Fitting a nanobody to a DUF2294 domain-containing protein

A surface that mixes oily and charged side chains poses a chemical problem: a binder has to cover the first kind without cutting the second off from water or a polar partner. The target here, a DUF2294 domain-containing protein from Bacillota, offered such a patch, with aromatic and aliphatic residues lying among lysines and glutamates. All structures and binding outcomes below were estimated by computation, and none was measured.

Target sequence: MKIDVKTLEKLVWIIYKRFFIEKGKLKDIQIKIDQYIQIRMVLVYKGIETKIHIDARPYVNEDIIIDSQGSIRYGFLKLNYAKMLQEWVKDIPQVSVNNTQIRVKNEYLQDIRLNSQEIELELY

Starting nanobody: QVQLQESGGGLVQAGGSLRLSCAASGQTLSTYTMGWFRQAPGKEREFVALISRDGRSTYYADSVQGRFTISRDNAETTVYLQMNSLKPEDTAVYYCAALNEEKTISLDGELYWGQGTQVTVSS

Here is the predicted structure of the unmutated complex.
């Protein structure tokens, strides 16, 4: 199964609106996929522009593992990405975080591959 | 844990000025980025102004740019908001906030808020 960048951007909008609407008004999202998934988000939280940059590399090792790094700027403030990541996922079932590595419980995926501007999922 | 107290609010006519102050109980604010936020009745709390720990960087909401000035004293015990050319739409409860850049986990969970001071601008 292949998911292109535009579909992935729509999914991020849906996830944001369902789980993170209280964290501010999402203004823009851009995703690029090459060796990494690069996510750039702009939102306004309590009147301050917030810029989020995330690089992620997902793979399957029994669970879904996502190696990530990122930066968050709230106006001129640089926020701690690892701590914000832990806060973002604390109430999401079957998701855990160790520093910046995200682990998602996996029942259906054999493999995840990153191609130019798409993600390829291999199911059992 | 930081406990903040605002003062200097009150009633003022449009075009007038007020100066708000914010201080911590028995401690300095030198390790914190400091901010002012406001909440009008029936509205969400909104950003007004932000000042860096060393006082060299400031950031303002568009609605107050050029009219309000945030500052902090040399001992870094008090943060001020000078409000000039006040308008009725500036009427709100004004809150001081303290943020530690290195320890901020979530904006909701890492902001230390004061009790608030009422500012009312009559036309």
């Amino acid at each position: 199964m292949k998911i292109d960048v535009k579909t992935l951007e729509k999914l991020v909008w849906i996830i944001y609106k369902r789980f993170f609407i209280e964290k501010g008004k999402l203004k823009d999202i851009q995703i690029k996929i090459d060796q990494y998934i690069q996510i750039r988000m702009v939102l306004v939280y309590k009147g301050i522009e917030t810029k989020i940059h995330i690089d992620a590399r997902p793979y399957v090792n029994e669970d879904i593992i996502i190696d990530s790094q990122g930066s968050i700027r709230y106006g001129f403030l640089k926020l701690n990405y690892a701590k914000m990541l832990q806060e973002w996922v604390k109430d999401i079932p079957q998701v855990s975080v160790n520093n910046t590595q995200i682990r998602v419980k996996n029942e259906y995926l054999q493999d995840i591959r990153l191609n130019s501007q798409e993600i390829e999922l291999e199911l059992y | 844990q930081v406990q903040l107290q605002e003062s200097g609010g009150g009633l003022v006519q449009a075009g007038g000025s007020l100066r708000l102050s914010c201080a911590a109980s028995g401690q300095t604010l030198s390790t914190y980025t400091m901010g002012w936020f406001r909440q009008a009745p029936g509205k969400e709390r909104e950003f007004v102004a932000l000042i860096s720990r060393d006082g060299r960087s400031t950031y303002y909401a568009d609605s107050v740019q050029g009219r309000f000035t945030i500052s902090r004293d040399n001992a870094e015990t008090t943060v001020y908001l000078q409000m000039n050319s006040l308008k009725p739409e500036d009427t709100a409860v004004y809150y001081c906030a303290a943020l530690n850049e290195e320890k901020t986990i979530s904006l909701d969970g890492e902001l230390y808020w004061g009790q608030g001071t009422q500012v009312t601008v009559s036309s």

Numbering is sequential along each chain and follows no antibody scheme. Replaced residues are always the binder's, and the residues they touch are the target's. Each step modified the incumbent, the best design so far, and its replacements were carried forward only if the variant outranked it.

Step 1. T104S and L107A trimmed two CDR3 side chains. Thr104 had rested on the target's Leu79, and Leu107 on Tyr45 and Tyr74. The binder's predicted grip loosened. No reliable pose emerged, perhaps because both replacements removed carbon that had covered nonpolar surface.

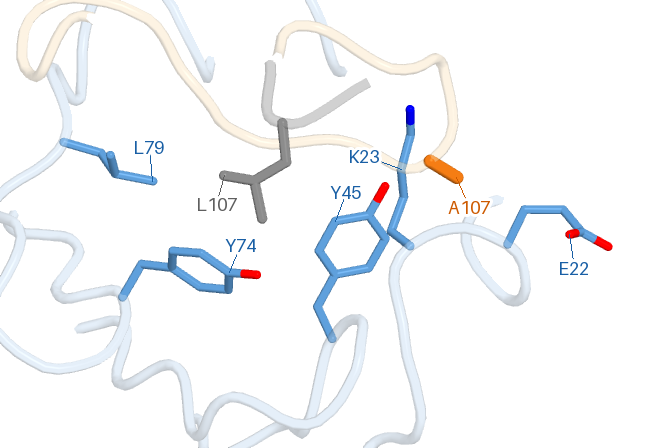
L107A on the earlier pose near Tyr45 and Tyr74, with the old side chain gray, the new one orange and target residues blue. Dashes in these pictures mark polar contacts in a single prediction; a bond that most other predictions lack is treated as absent in the text.

Step 2. S52L altered a CDR2 serine lying against the target's Phe76, and E102R a CDR3 glutamate grazing Lys83. The pair was predicted to bind worse, and its placement was uncertain. Leucine may have crowded the ring, or arginine may have been repelled by the lysine.

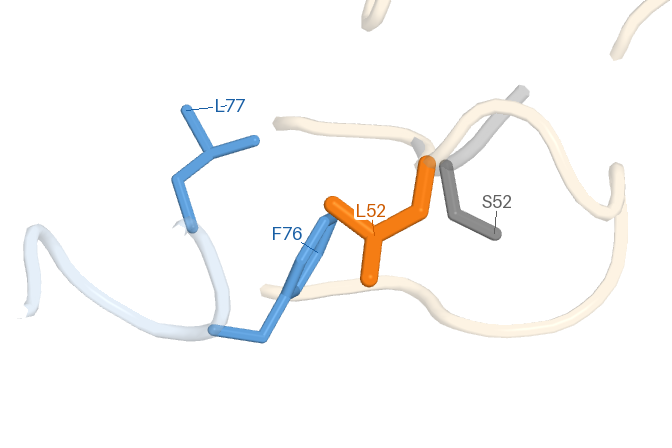
S52L on the earlier pose, beside the target's Phe76 and Leu77.

Step 3. L50F and I51E changed neighbors in CDR2. Leu50 had packed against the target's Phe76 and Leu77, while Ile51 only brushed Phe76. Predicted affinity fell below the incumbent's. With no dependable pose, a bulky ring and a charge in a normally buried position were both plausible causes.

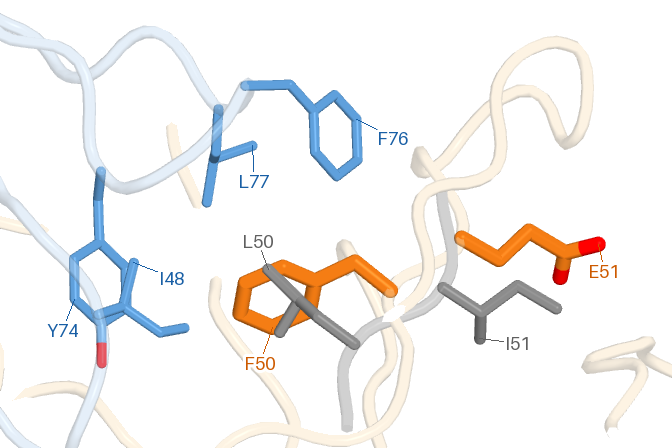
L50F and I51E with the target's Ile48, Tyr74, Phe76 and Leu77.

Step 4. K103R and L111F replaced two CDR3 residues that had no consistent target contact. They appeared beneficial to predicted binding, and the variant became the incumbent. Arg103 still had no regular partner, but Phe111 lay against the target's Lys46 and Tyr74. The ring's broad face may have outweighed the losses, which were Thr104's packing on Leu79 and hydrogen bonds from Phe47 to Lys46 and Asp108 to Tyr45.

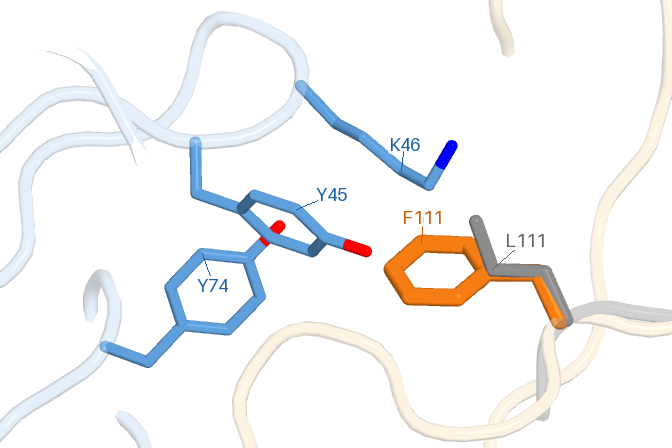
L111F near the target's Tyr45, Lys46 and Tyr74, with the old binder laid onto the new pose.

Step 5. T33L in CDR1 and S57F in CDR2 enlarged two residues touching the target's Phe76; Thr33 also met Leu77. Swapping them in left a weaker predicted binder. Both newcomers reached Phe76, but position 33 lost Leu77, Leu50 lost Ile48, and Phe111 lost Tyr74. The extra bulk may have pushed neighboring contacts apart.

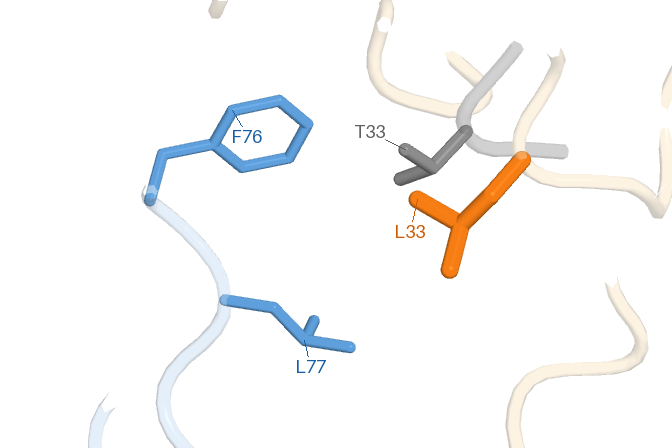
T33L beside the target's Phe76 and Leu77.

Step 6. L50I reshaped the leucine now touching the target's Ile48 and Phe76, while F111L removed the ring on Lys46 and Tyr74. The calculation indicated severely impaired binding, with no trustworthy pose. Isoleucine branches closer to the backbone than leucine and may have fitted poorly, although the missing ring could also have been responsible.

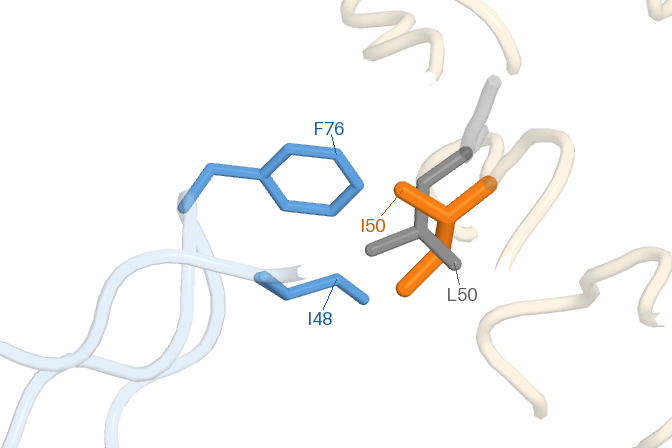
L50I beside the target's Ile48 and Phe76.

Step 7. The binder was altered by S57W and L107T. Ser57 had touched the target's Phe76, while Leu107 nestled among Tyr45, Thr50, Tyr74, Met84 and Trp88, with a backbone hydrogen bond to Tyr45. The modelled hold weakened. The nanobody docked differently, with Trp57 on Lys46 and Thr107 making a backbone hydrogen bond to Lys51. Shrinking a nonpolar anchor while adding bulk elsewhere may have dislodged it.

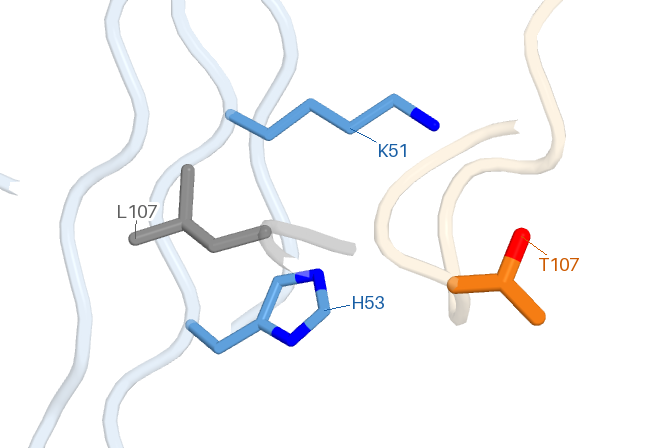
L107T near the target's Lys51 and His53, with the old binder laid onto the new pose.

Step 8. S52M lengthened the serine against the target's Phe76, and F111L again took the ring off Lys46 and Tyr74. The pair was predicted to bind far worse and could not be placed reliably. Two large setbacks now shared F111L, suggesting that the ring mattered, though methionine may also have been too big.

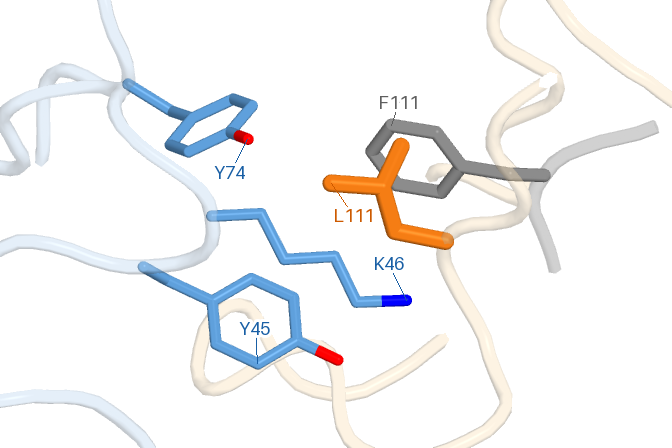
F111L near the target's Tyr45, Lys46 and Tyr74.

Step 9. I105G and S106T changed the part of CDR3 facing a target helix, where Ile105 skimmed Lys83 and Met84 and Ser106 touched Glu87. Computed affinity was lower than the incumbent's. Gly105 formed a backbone-to-backbone hydrogen bond with Met84 and Thr106 kept Glu87, but the binder's Tyr59 lost Gly75. Glycine's flexibility may have cost more than the new bond repaid.

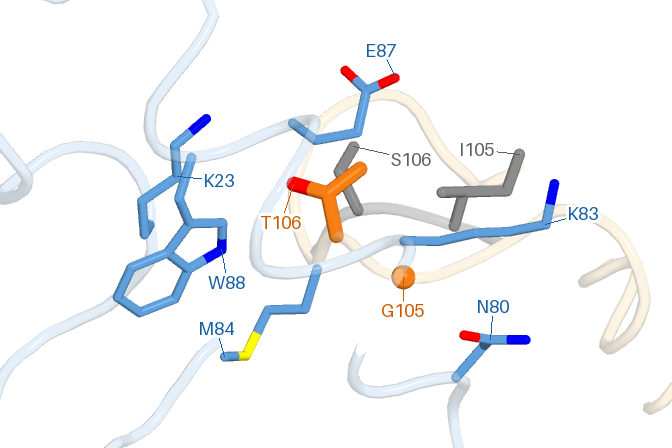
I105G and S106T near the target's Lys83, Met84, Glu87 and Trp88.

Step 10. T31R in CDR1 and E110D in CDR3 replaced residues with no lasting target contact. They appeared to help predicted binding, and both entered the incumbent. Arg31 found no steady partner, and Asp110 only grazed the target's Lys46. An acid beside a lysine is reasonable chemistry, but so faint a contact did not explain the gain.

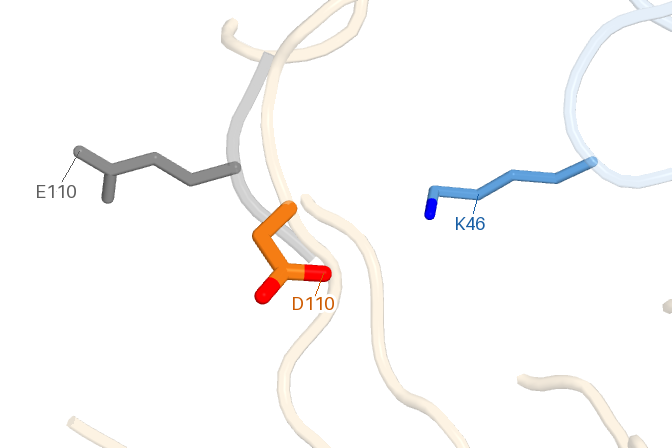
E110D beside the target's Lys46.

Step 11. L99F enlarged a CDR3 residue at the fringe of the target's Tyr74 and Leu77, while D108N neutralized an aspartate salt-bridged to Lys23. The result was a much weaker predicted binder with no settled pose. Asparagine keeps aspartate's shape but not its charge, so the lost ion pair was one suspect, and crowding by phenylalanine another.

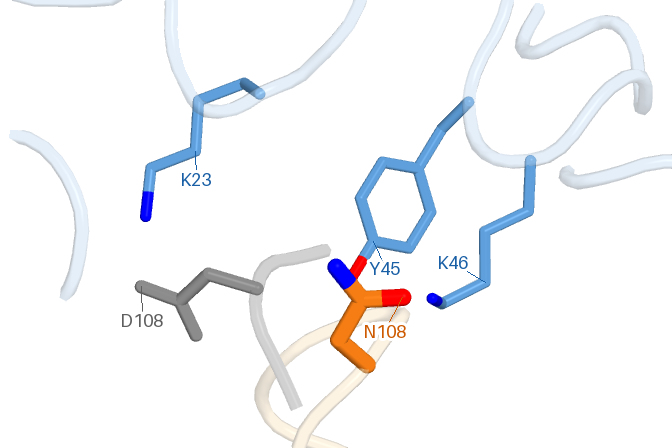
D108N on the earlier pose, near the target's Lys23, Tyr45 and Lys46.

Step 12. L50Y and I105Y introduced two tyrosines. Leu50 had contacted the target's Ile48 and Phe76, and Ile105 had lain along Asn80, Lys83 and Met84. Modelled binding was badly impaired, and no convincing pose was found. Either ring may have been too large for a space shaped around an aliphatic side chain.

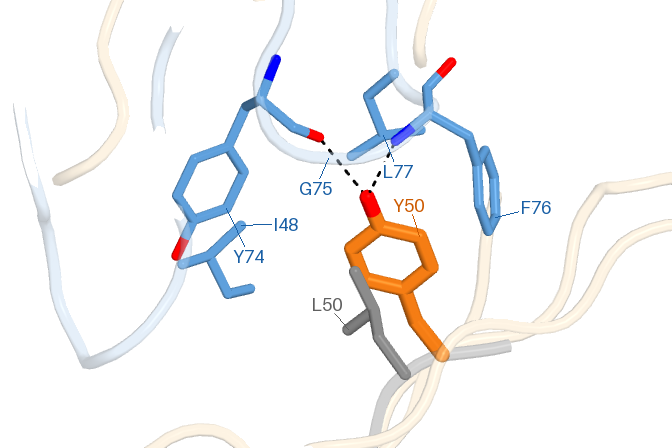
L50Y among the target's Ile48, Tyr74, Gly75, Phe76 and Leu77.

Step 13. E101R and L107Y both altered CDR3. Glu101 had touched the target's Leu77, while Leu107 packed on Tyr45 and made a backbone hydrogen bond to it. The predicted grip tightened greatly, giving a new incumbent. Arg101 had no steady contact, but Tyr107 packed against Tyr45 and Glu87, made a backbone hydrogen bond to Glu87 and hydrogen-bonded to Trp88. Arg103 gained a backbone bond with Asn80, Ile105 reached Tyr74 and Asp110 packed on Tyr45, although framework Phe37 left Lys46. Tyrosine's ring and polar tip probably suited this mixed surface and reseated the loop, though E101R may have contributed.

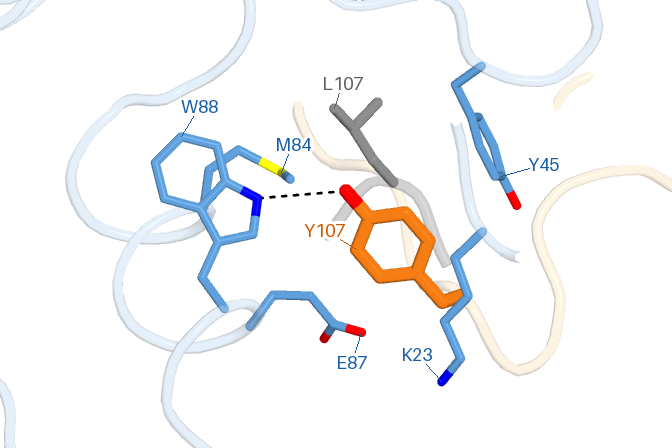
L107Y near the target's Tyr45, Glu87 and Trp88, with the old binder laid onto the new pose.

Step 14. S57G removed the side chain touching the target's Phe76, and D108N neutralized the aspartate, now paired with Lys90. The variant was predicted to bind far worse, with no credible pose. A second large loss involving D108N pointed toward the charge, but glycine could also have loosened CDR2.

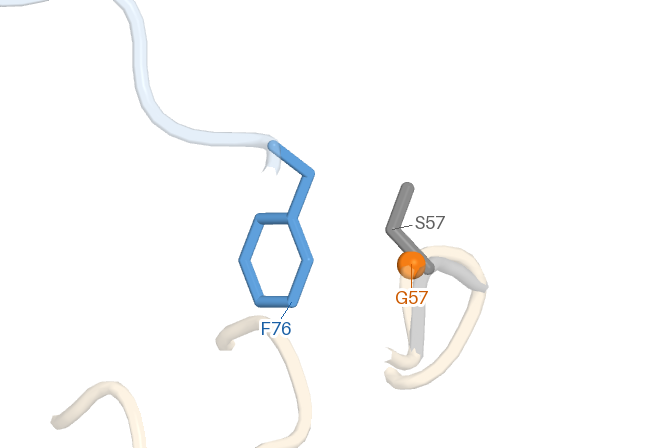
S57G on the earlier pose, beside the target's Phe76.

Step 15. S106K replaced a serine grazing the target's Glu87, and Y107N the tyrosine spanning Tyr45, Glu87 and Trp88. Expected affinity dropped far below the incumbent's. Lys106 packed on Glu87, while Asn107 made only a backbone hydrogen bond to Tyr45. Ile105 traded Met84 for Leu79, and Asp108 paired with Lys46, but Asp110 lost Tyr45. The new contacts apparently could not make up for the ring.

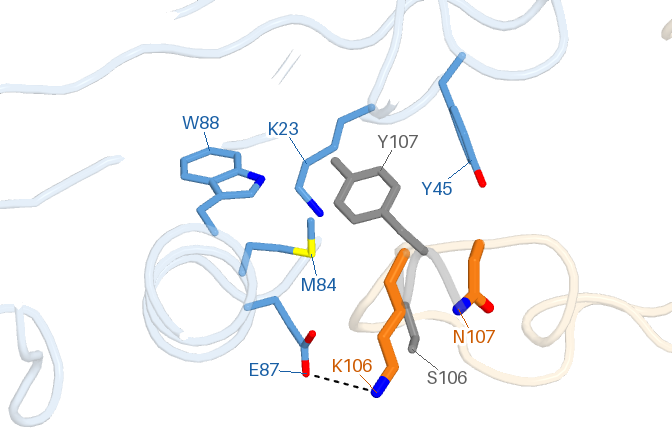
Y107N and S106K near the target's Tyr45, Glu87 and Trp88.

Step 16. L50V shortened the leucine on the target's Ile48 and Phe76. D110N neutralized an aspartate that packed on Tyr45 and Lys46, hydrogen-bonding to the first and salt-bridging to the second. The pair appeared highly detrimental to predicted binding and left the pose unresolved. Poorer nonpolar fit, lost charge or both may have been the cause.

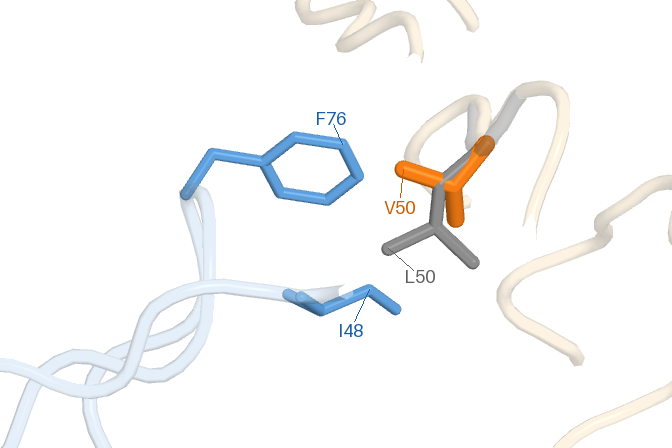
L50V on the earlier pose, beside the target's Ile48 and Phe76.

Step 17. Y107S removed the ring contacting the target's Tyr45, Glu87 and Trp88, while D108Y put a ring in place of the acid paired with Lys90. This left a far weaker predicted binder. Ser107 merely brushed Glu87, and Tyr108 found no steady partner. Ile105 gained Leu79, but Arg103 lost Asn80 and Asp110 lost Lys46. A tyrosine one position along seemed no substitute.

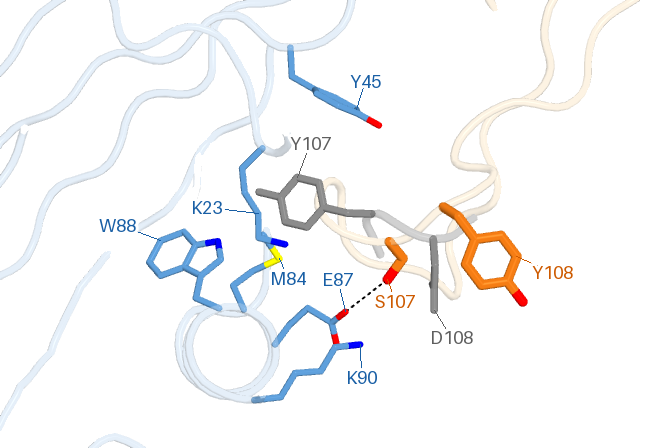
Y107S and D108Y near the target's Tyr45, Glu87, Trp88 and Lys90.

Step 18. Y107A cut back the same tyrosine, and D110E lengthened the acid touching the target's Tyr45 and Lys46. The calculation gave greatly impaired binding. Ala107 hardly reached Tyr45, while Glu110 kept the packing and salt bridge but not the hydrogen bond. Ile105 gained Leu79 and Ser106 bonded to Glu87, whereas Leu50 lost Ile48 and Phe111 lost Lys46. With the charge preserved, the missing tyrosine was the likelier cause.

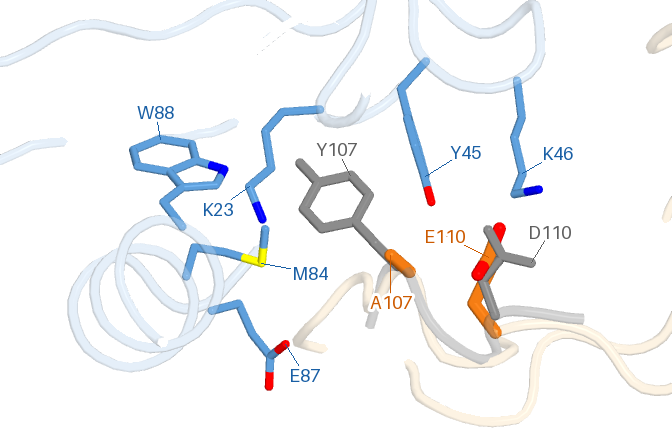
Y107A and D110E near the target's Tyr45, Lys46, Glu87 and Trp88.

The best design overall came from step 13 and carried T31R, E101R, K103R, L107Y, E110D and L111F. It was predicted to bind far better than the starting nanobody, with a confidently modelled interface.

Final nanobody: QVQLQESGGGLVQAGGSLRLSCAASGQTLSRYTMGWFRQAPGKEREFVALISRDGRSTYYADSVQGRFTISRDNAETTVYLQMNSLKPEDTAVYYCAALNRERTISYDGDFYWGQGTQVTVSS

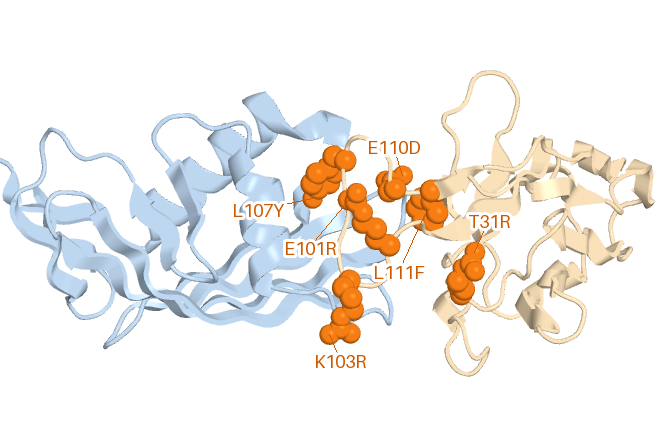
The final complex, with the target pale blue, the binder pale orange and the side chains that differ from the start as orange spheres.

Because replacements came in pairs, what this target wants can only be inferred. Around its Ile48 and Phe76, the predictions favor the binder's original residues: Phe47 and Tyr59 for aromatic cover, leucine at 50, and small polar side chains at 33, 52 and 57. Every variant that changed 33, 50, 52 or 57 fared worse, so added bulk, altered branching and glycine are best avoided there.

In CDR3, the predictions favor tyrosine at 107 to span the target's Tyr45, Glu87 and Trp88, isoleucine at 105 against Tyr45, Tyr74 and Met84, and phenylalanine at 111 on Lys46. Thr104 and the hydrogen bonds of Arg103 support the loop along the target's Lys78 to Met84. Aspartates at 108 and 110 supply partners for Lys90 and Lys46. The predictions weigh against neutralizing either acid, returning to leucine at 111, or putting a small side chain at 107.